# Fitting a helical minibinder to FliT

How can a small protein cover a long strip of oily side chains while accommodating the charges along its edges? That was the problem posed by the flagellar protein FliT from Symbiobacterium thermophilum, whose helices presented leucines and methionines among arginines and glutamates. All structures and binding effects described here were computed, and none was tested experimentally.

The target sequence: MSSGRAAMVESAGLQRAYREALALGEELLRVLQQPPTEEGLARVEQLVEARGRAMQEAQSLLAQGAERQFREDLEALLRQQQALEGQMRRWMDALRTALGEAGAARASAAGARRMMGTRPAARWLDERR

The starting binder, 63 residues forming two helices: MSYEEMAKKVIAFDKALKVMLNKYQDLRKKLKEKKDDDDEEEELEEEIELAENKFYSILTSIN

Co-folded model of the target and the binder:
């Protein structure tokens, strides 16, 4: 009696946690698809914290014996995870591109000096960005 | 994949995502603050690569 009812309540809570994480993940994807701004980063942080709390609740419910496994919700979460990974990669690539442009400018200056076969003073090349 | 394995992956992803987001914010701030120093920009490139490698290493180790 009590174990059957507790398992039903825990399973309903588990599905609710999964679906909340899915909803937060969709909003997170929308924000991540925009160029990073200070407001967007703050929103992303809030969404990641909220989504993390939902997943900690799911973990707690699983530890308490929630029996409904909700394969469709889990598969949706895994697909969303791949999309979120892709967006984070794009943000990191944008940082790498910005850094690479600065590095390419330095490398071009250094390469030109190396091609000339001289470094009158290696400390002469002090380019600032 | 078992349901338990799927649940572990989705739960662990949020931890990895938080770590990556924190690293992204730190790197973005350093890039803005250190744009005038060539040596620090080279260090930032290495930090970006390390952060990405750590992120994907965490994700693959959970799988």
């Amino acid at each position: 009696m009590s174990s059957g009812r507790a398992a039903m309540v825990e399973s309903a809570g588990l599905q609710r946690a999964y679906r909340e994480a899915l909803a937060l993940g969709e909003e997170l994807l929308r924000v991540l698809q925009q160029p990073p701004t200070e407001e967007g980063l703050a929103r992303v942080e809030q969404l990641v914290e909220a989504r993390g709390r939902a997943m900690q609740e799911a973990q707690s419910l699983l530890a308490q014996g929630a029996e409904r496994q909700f394969r469709e919700d889990l598969e949706a979460l895994l697909r969303q995870q791949q999309a979120l990974e892709g967006q984070m990669r794009r943000w990191m690539d944008a940082l790498r591109t910005a850094l690479g442009e600065a590095g390419a400018a330095r490398a071009s200056a250094a390469g030109a000096r190396r091609m000339m076969g001289t470094r009158p003073a290696a400390r002469w090349l002090d380019e600032r960005r | 994949m078992s349901y338990e394995e799927m649940a572990k992956k989705v739960i662990a992803f949020d931890k990895a995502l938080k770590v990556m987001l924190n690293k992204y914010q730190d790197l973005r701030k350093k890039l803005k603050e250190k744009k005038d120093d060539d040596d620090e920009e080279e260090e930032l490139e290495e930090e970006i690569e390390l952060a990405e490698n750590k992120f994907y290493s965490i994700l693959t180790s959970i799988n």

Each step made several replacements in the parent, the best design up to that point.

## Step 1: Y3D/Q25K

For the Y3D/Q25K variant, predicted binding improved. Both positions lay in the binder's first helix. Y3 had rested against target Q69 and R71, whereas aspartate formed a salt bridge with that arginine. Q25 had hardly reached the target, whereas lysine met target L41 and paired with target E45. Matching charges plausibly helped, though neither replacement was tried alone. This variant became the parent.

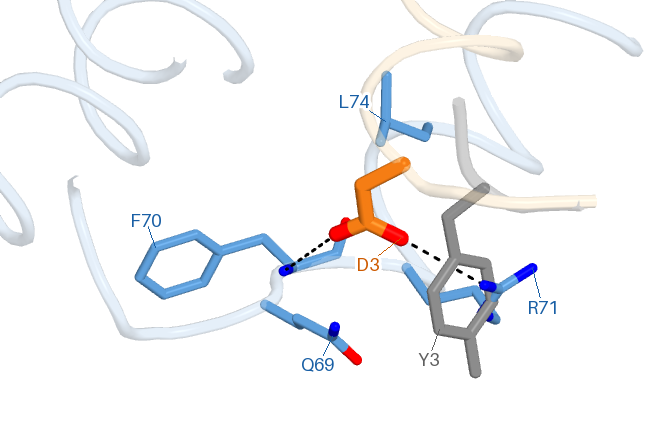
Y3D, with the old side chain in gray, the new one in orange, and target Q69, F70, R71 and L74 in blue. The close-ups each come from a single predicted structure, whose polar contacts are dashed; the text follows the consensus of the predictions, so the two can differ.

## Step 2: L27Q/D39N/E45S

Modelling L27Q/D39N/E45S suggested much poorer binding. Binder L27 had leaned on target L95, and binder E45, in the second helix, on target L99. Their replacements only grazed those leucines, while position 39 had no lasting contact in either form. Lost nonpolar packing may have contributed, along with the loss of the salt bridge from binder D38 to target R106. The parent was kept.

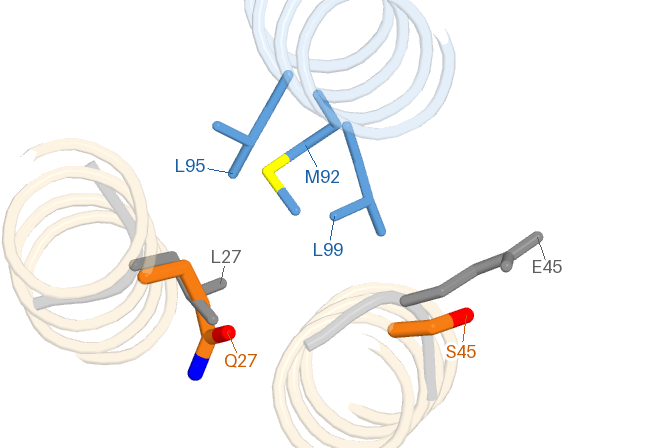
L27Q and E45S beside target M92, L95 and L99.

## Step 3: I11V/Y24S/K35L

According to the model, I11V/Y24S/K35L likely diminished binding sharply. The ring of binder Y24 had sat among target L41, M88, W91, M92 and L95, which serine could scarcely reach. Binder V11 kept its predecessor's partners, and L35, in the loop, merely brushed the target. Emptying a hydrophobic pocket seemed the likeliest cause, and the replacements were dropped.

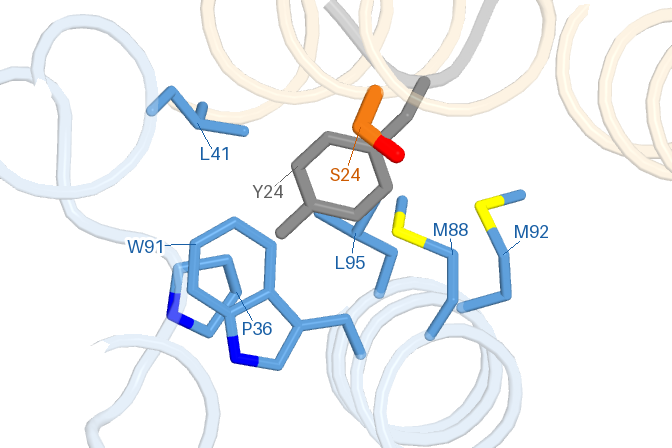
Y24S among target L41, M88, W91, M92 and L95.

## Step 4: A7I/Y56F

With A7I/Y56F installed, the design was expected to bind about as well as its parent. In the first helix, isoleucine reached much farther than alanine, meeting target Y18, M55, L62, L74 and their neighbors. In the second, phenylalanine still lay against target R89 but lacked the hydroxyl to hydrogen-bond with it. The added packing brought no clear net benefit, so the parent stayed.

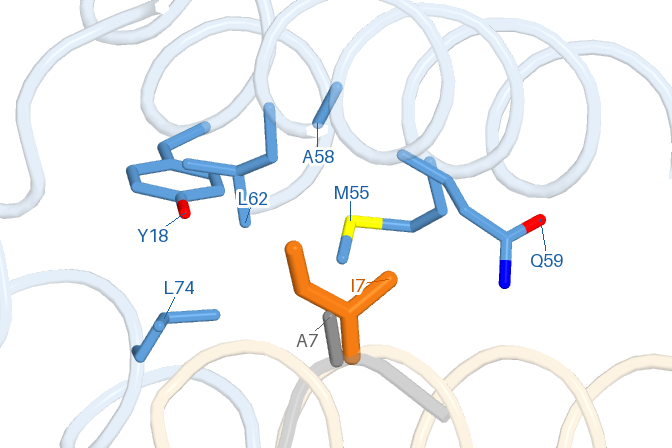
A7I with target Y18, M55, A58, Q59, L62 and L74.

## Step 5: I11L/K35M

The prediction for I11L/K35M was reduced affinity. Leucine at binder position 11 kept target M55 but shifted from target Q59 toward G52 and Q56. Binder M35 gained contact with target L99. Isoleucine's branching may have fitted better, but the contacts did not clearly explain the loss. Neither replacement was retained.

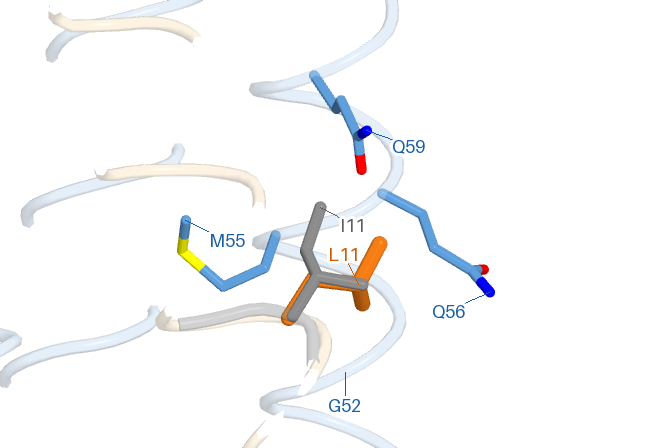
I11L beside target G52, M55, Q56 and Q59.

## Step 6: M6F/R28Y

For the M6F/R28Y variant, computed binding deteriorated greatly. In the first helix, F6 held target L74 and L78 but missed target R71 and E75, which the flexible methionine had reached. Binder Y28 preserved a hydrogen bond to the backbone of target P36 but, being neutral, gave up arginine's salt bridge with target E38. Either change could have been costly, and both were discarded.

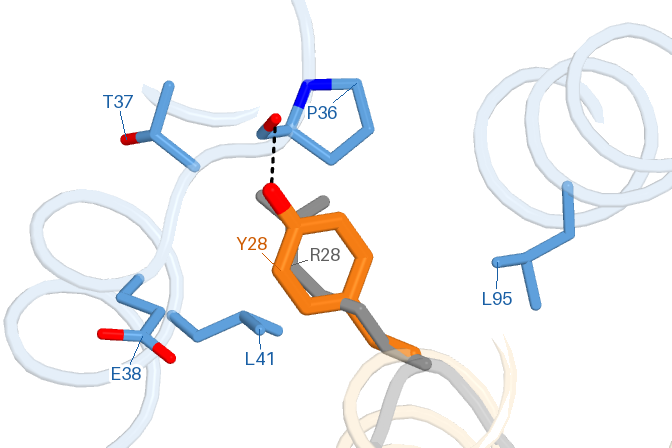
R28Y near target P36, T37, E38, L41 and L95.

## Step 7: K15R/L27Y/D37Q

Evaluating K15R/L27Y/D37Q suggested far weaker modelled binding. Binder R15 and Q37 only skimmed the target, while Y27 lost leucine's hold on target L95 and found no other partner. As in step 2, removing L27 accompanied a large loss, hinting that this spot suited a compact aliphatic group. The parent remained in place.

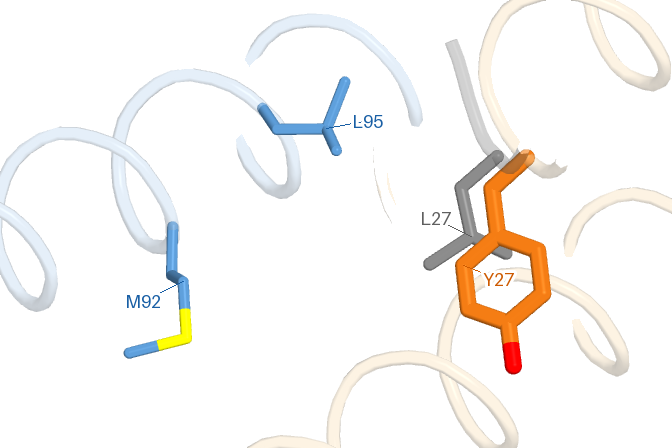
L27Y beside target M92 and L95.

## Step 8: A7T/E42I/E45D

By the model's account, A7T/E42I/E45D likely had little effect on binding. Threonine at binder position 7 added a hydrogen bond to target Y18. In the second helix, D45 stayed against target L99 and acquired a salt bridge with target R96, while position 42 remained out of contact. The new polar pairings perhaps only repaid the cost of displacing water. The parent was unchanged.

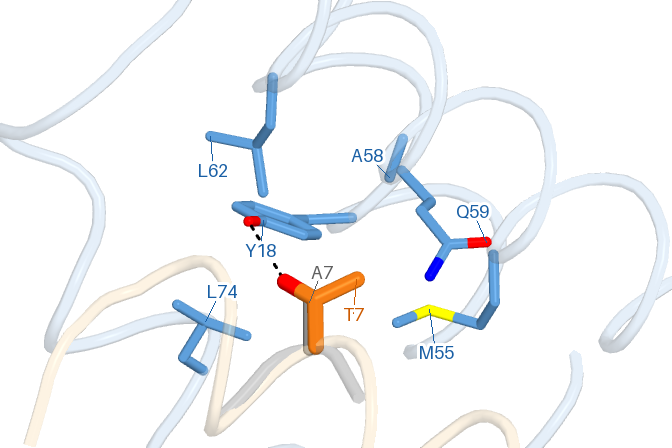
A7T with target Y18, M55, Q59 and L62.

## Step 9: F13H/L21I/L44S

Carrying F13H/L21I/L44S, the design was predicted to be an inferior binder. Histidine kept target Q81 but lost phenylalanine's contact with target L84, and serine largely let go of target L99. Binder I21 retained leucine's partners. Placing polar groups opposite leucines probably hurt, as might the lost salt bridge between binder D14 and target R51. The variant was set aside.

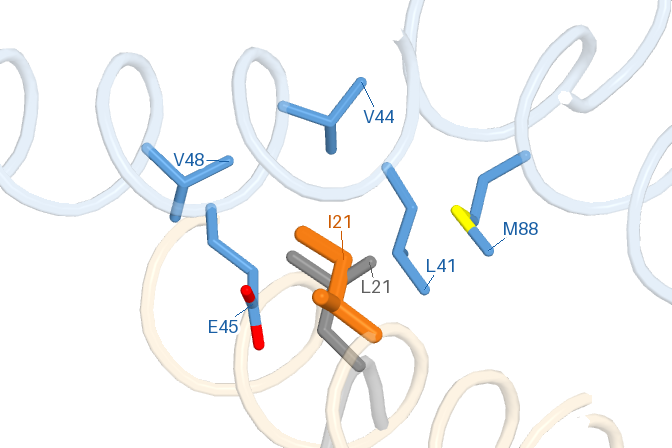
L21I among target V44, E45, V48 and M88.

## Step 10: Y24F/Y56F/L59I

The calculations classed Y24F/Y56F/L59I as affinity-enhancing. Binder F24 kept all of tyrosine's pocket contacts and added target P36. F56 again gave up the hydrogen bond to target R89, which now paired with binder E52, and I59 drew back from target E85. A ring without a hydroxyl may have suited the oily pocket around position 24, although the gain belonged to the whole set. This variant became the parent.

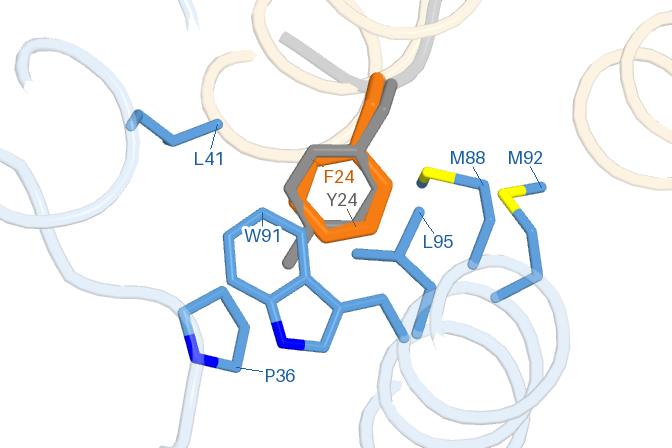
Y24F among target P36, L41, M88, W91, M92 and L95.

## Step 11: D14N/L31Y/E41I

For the D14N/L31Y/E41I variant, predicted binding persisted nearly unchanged. Binder N14 exchanged a salt bridge with target R51 for hydrogen bonds to that arginine and the backbone of target V48. Binder Y31 added target L95, while I41 kept target L99 but surrendered the salt bridge to target R106. Gains and losses may have cancelled, and the parent stood.

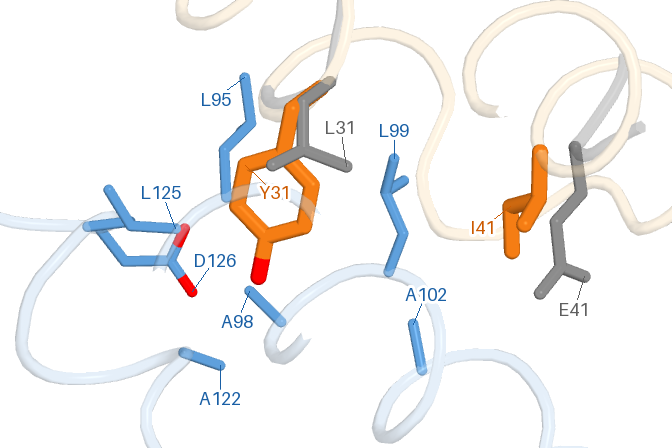
L31Y and E41I near target L95, A98, L99 and A102.

## Step 12: L21V/F24L/E41I

Modelling L21V/F24L/E41I pointed to much poorer binding. Leucine at binder position 24 made only glancing contact with the pocket that phenylalanine had filled. Nearby, V21 left target V44 and M88 for target E45, V48 and E49. Since E41I had just appeared in a neutral variant, suspicion fell on the two smaller side chains at the hydrophobic center. Nothing was carried forward.

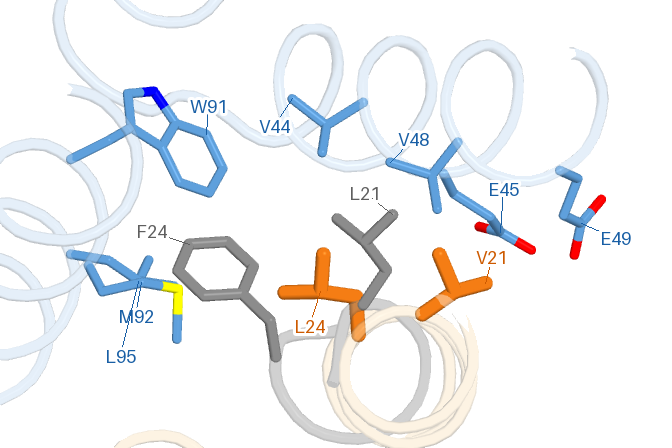
F24L and L21V with target V44, V48, W91, M92 and L95.

## Step 13: D3Q/E4D/K9Y

The model indicated that D3Q/E4D/K9Y likely weakened binding severely. Binder Q3 hydrogen-bonded to the backbone of target F70 and R71 but could not reproduce aspartate's salt bridge. Binder D4 still paired with target R68, though it lost target L62, and Y9 settled against target L78. The missing charge at position 3 was a plausible cause, consistent with step 1. The parent was kept.

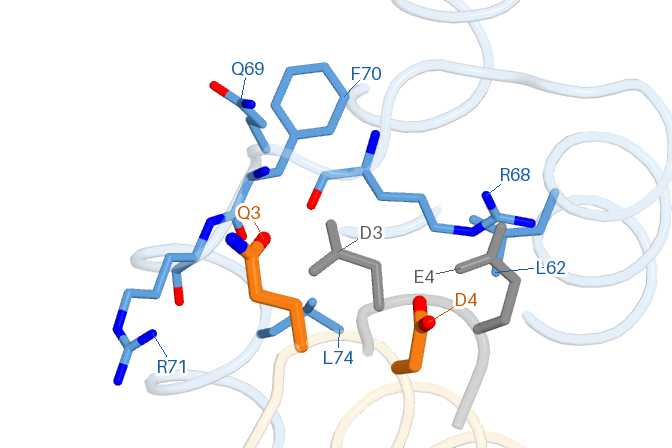
D3Q and E4D beside target L62, R68, F70, R71 and L74.

## Step 14: S2W/L31W

With S2W/L31W in place, the design was expected to be a roughly equivalent binder. Near the binder's amino terminus, W2 covered target R71, L74 and E75, while binder M1 and M6 lost contacts there. W31 extended beyond leucine's reach to target A122, L125 and D126. Extra bulk at these edges was apparently tolerated without reward, and it was not retained.

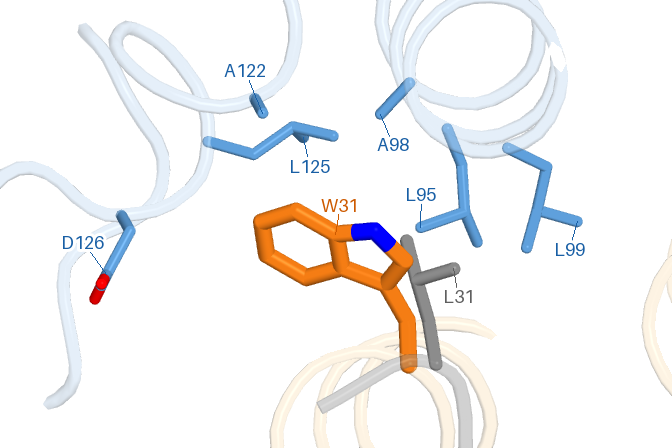
L31W with target L95, A98, L99, A122, L125 and D126.

## Step 15: D3I/F24M/I59K

The computed verdict on D3I/F24M/I59K was a large drop in affinity. Binder I3 lost the salt bridge to target R71, and neighboring E4 lost its own to target R68. M24 reached most of the ring's partners but not target P36, and K59 found no stable contact. Lost charge pairing and a flexible chain in place of a flat ring could both have mattered. The parent stayed.

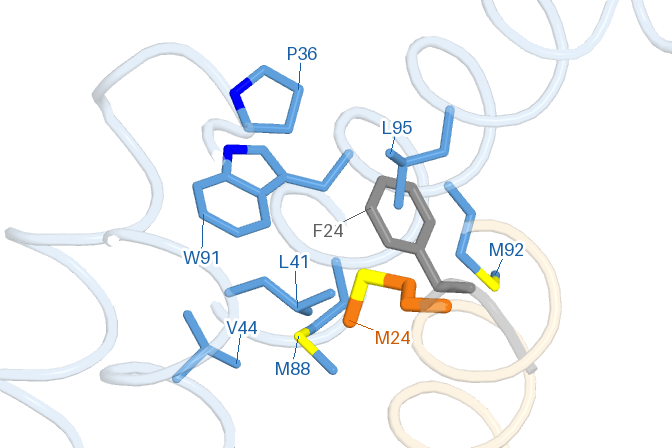
F24M among target P36, L41, M88, W91, M92 and L95.

## Step 16: A7V/E41I/E52S

For the A7V/E41I/E52S variant, predicted binding improved. Valine nestled against target Y18, M55, Q59, L62 and L74, a patch alanine had scarcely touched. Binder I41 again lost its salt bridge to target R106, but the binder's loop backbone hydrogen-bonded to that arginine. S52 traded salt bridges with target R89 and R96 for a hydrogen bond to the latter, and removed a negative charge near target D93.

Better packing and less repulsion may have combined. Earlier variants that enlarged position 7 had been neutral, so valine could not simply take the credit. All three replacements were kept.

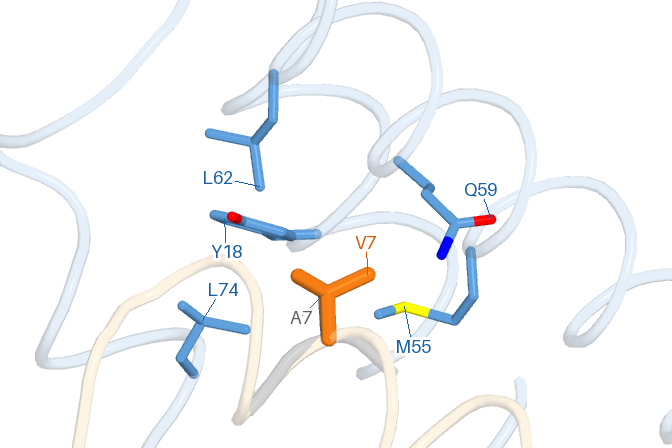
A7V among target Y18, M55, Q59, L62 and L74.

## Y3D/A7V/Y24F/Q25K/E41I/E52S/Y56F/L59I

The best design combined steps 1, 10 and 16. It was predicted to bind far better than the starting binder, and its interface was modelled with confidence.

Its sequence: MSDEEMVKKVIAFDKALKVMLNKFKDLRKKLKEKKDDDDEIEELEEEIELASNKFFSIITSIN

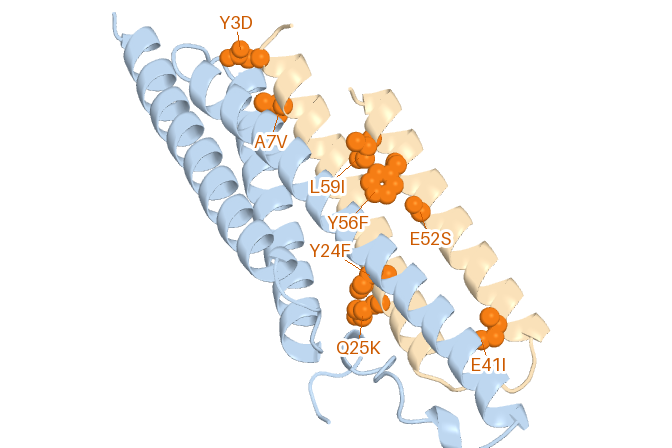
The final complex, with the target in pale blue, the binder in pale orange, and side chains that differ from the start as orange spheres.

What, then, did FliT want from a binder? The predictions favored a hydrophobic face on the first helix, with an aromatic ring at position 24 against target L41, M88, W91, M92 and L95. Every variant with serine, leucine or methionine there fared much worse. The favored face also held V7, I11, F13, L21 and L27, supported by L44 from the second helix, though these preferences were inferred from grouped replacements.

Around that face, the predictions favored complementary charges: binder D3 opposite target R71, and binder K25 opposite target E45. The best design also kept M6 and R28 and carried a small, neutral serine at position 52, while position 31 accepted larger rings without evident benefit. The changes to avoid, by these predictions, were removing the ring at 24, neutralizing position 3, and putting polar or bulky groups in place of L27.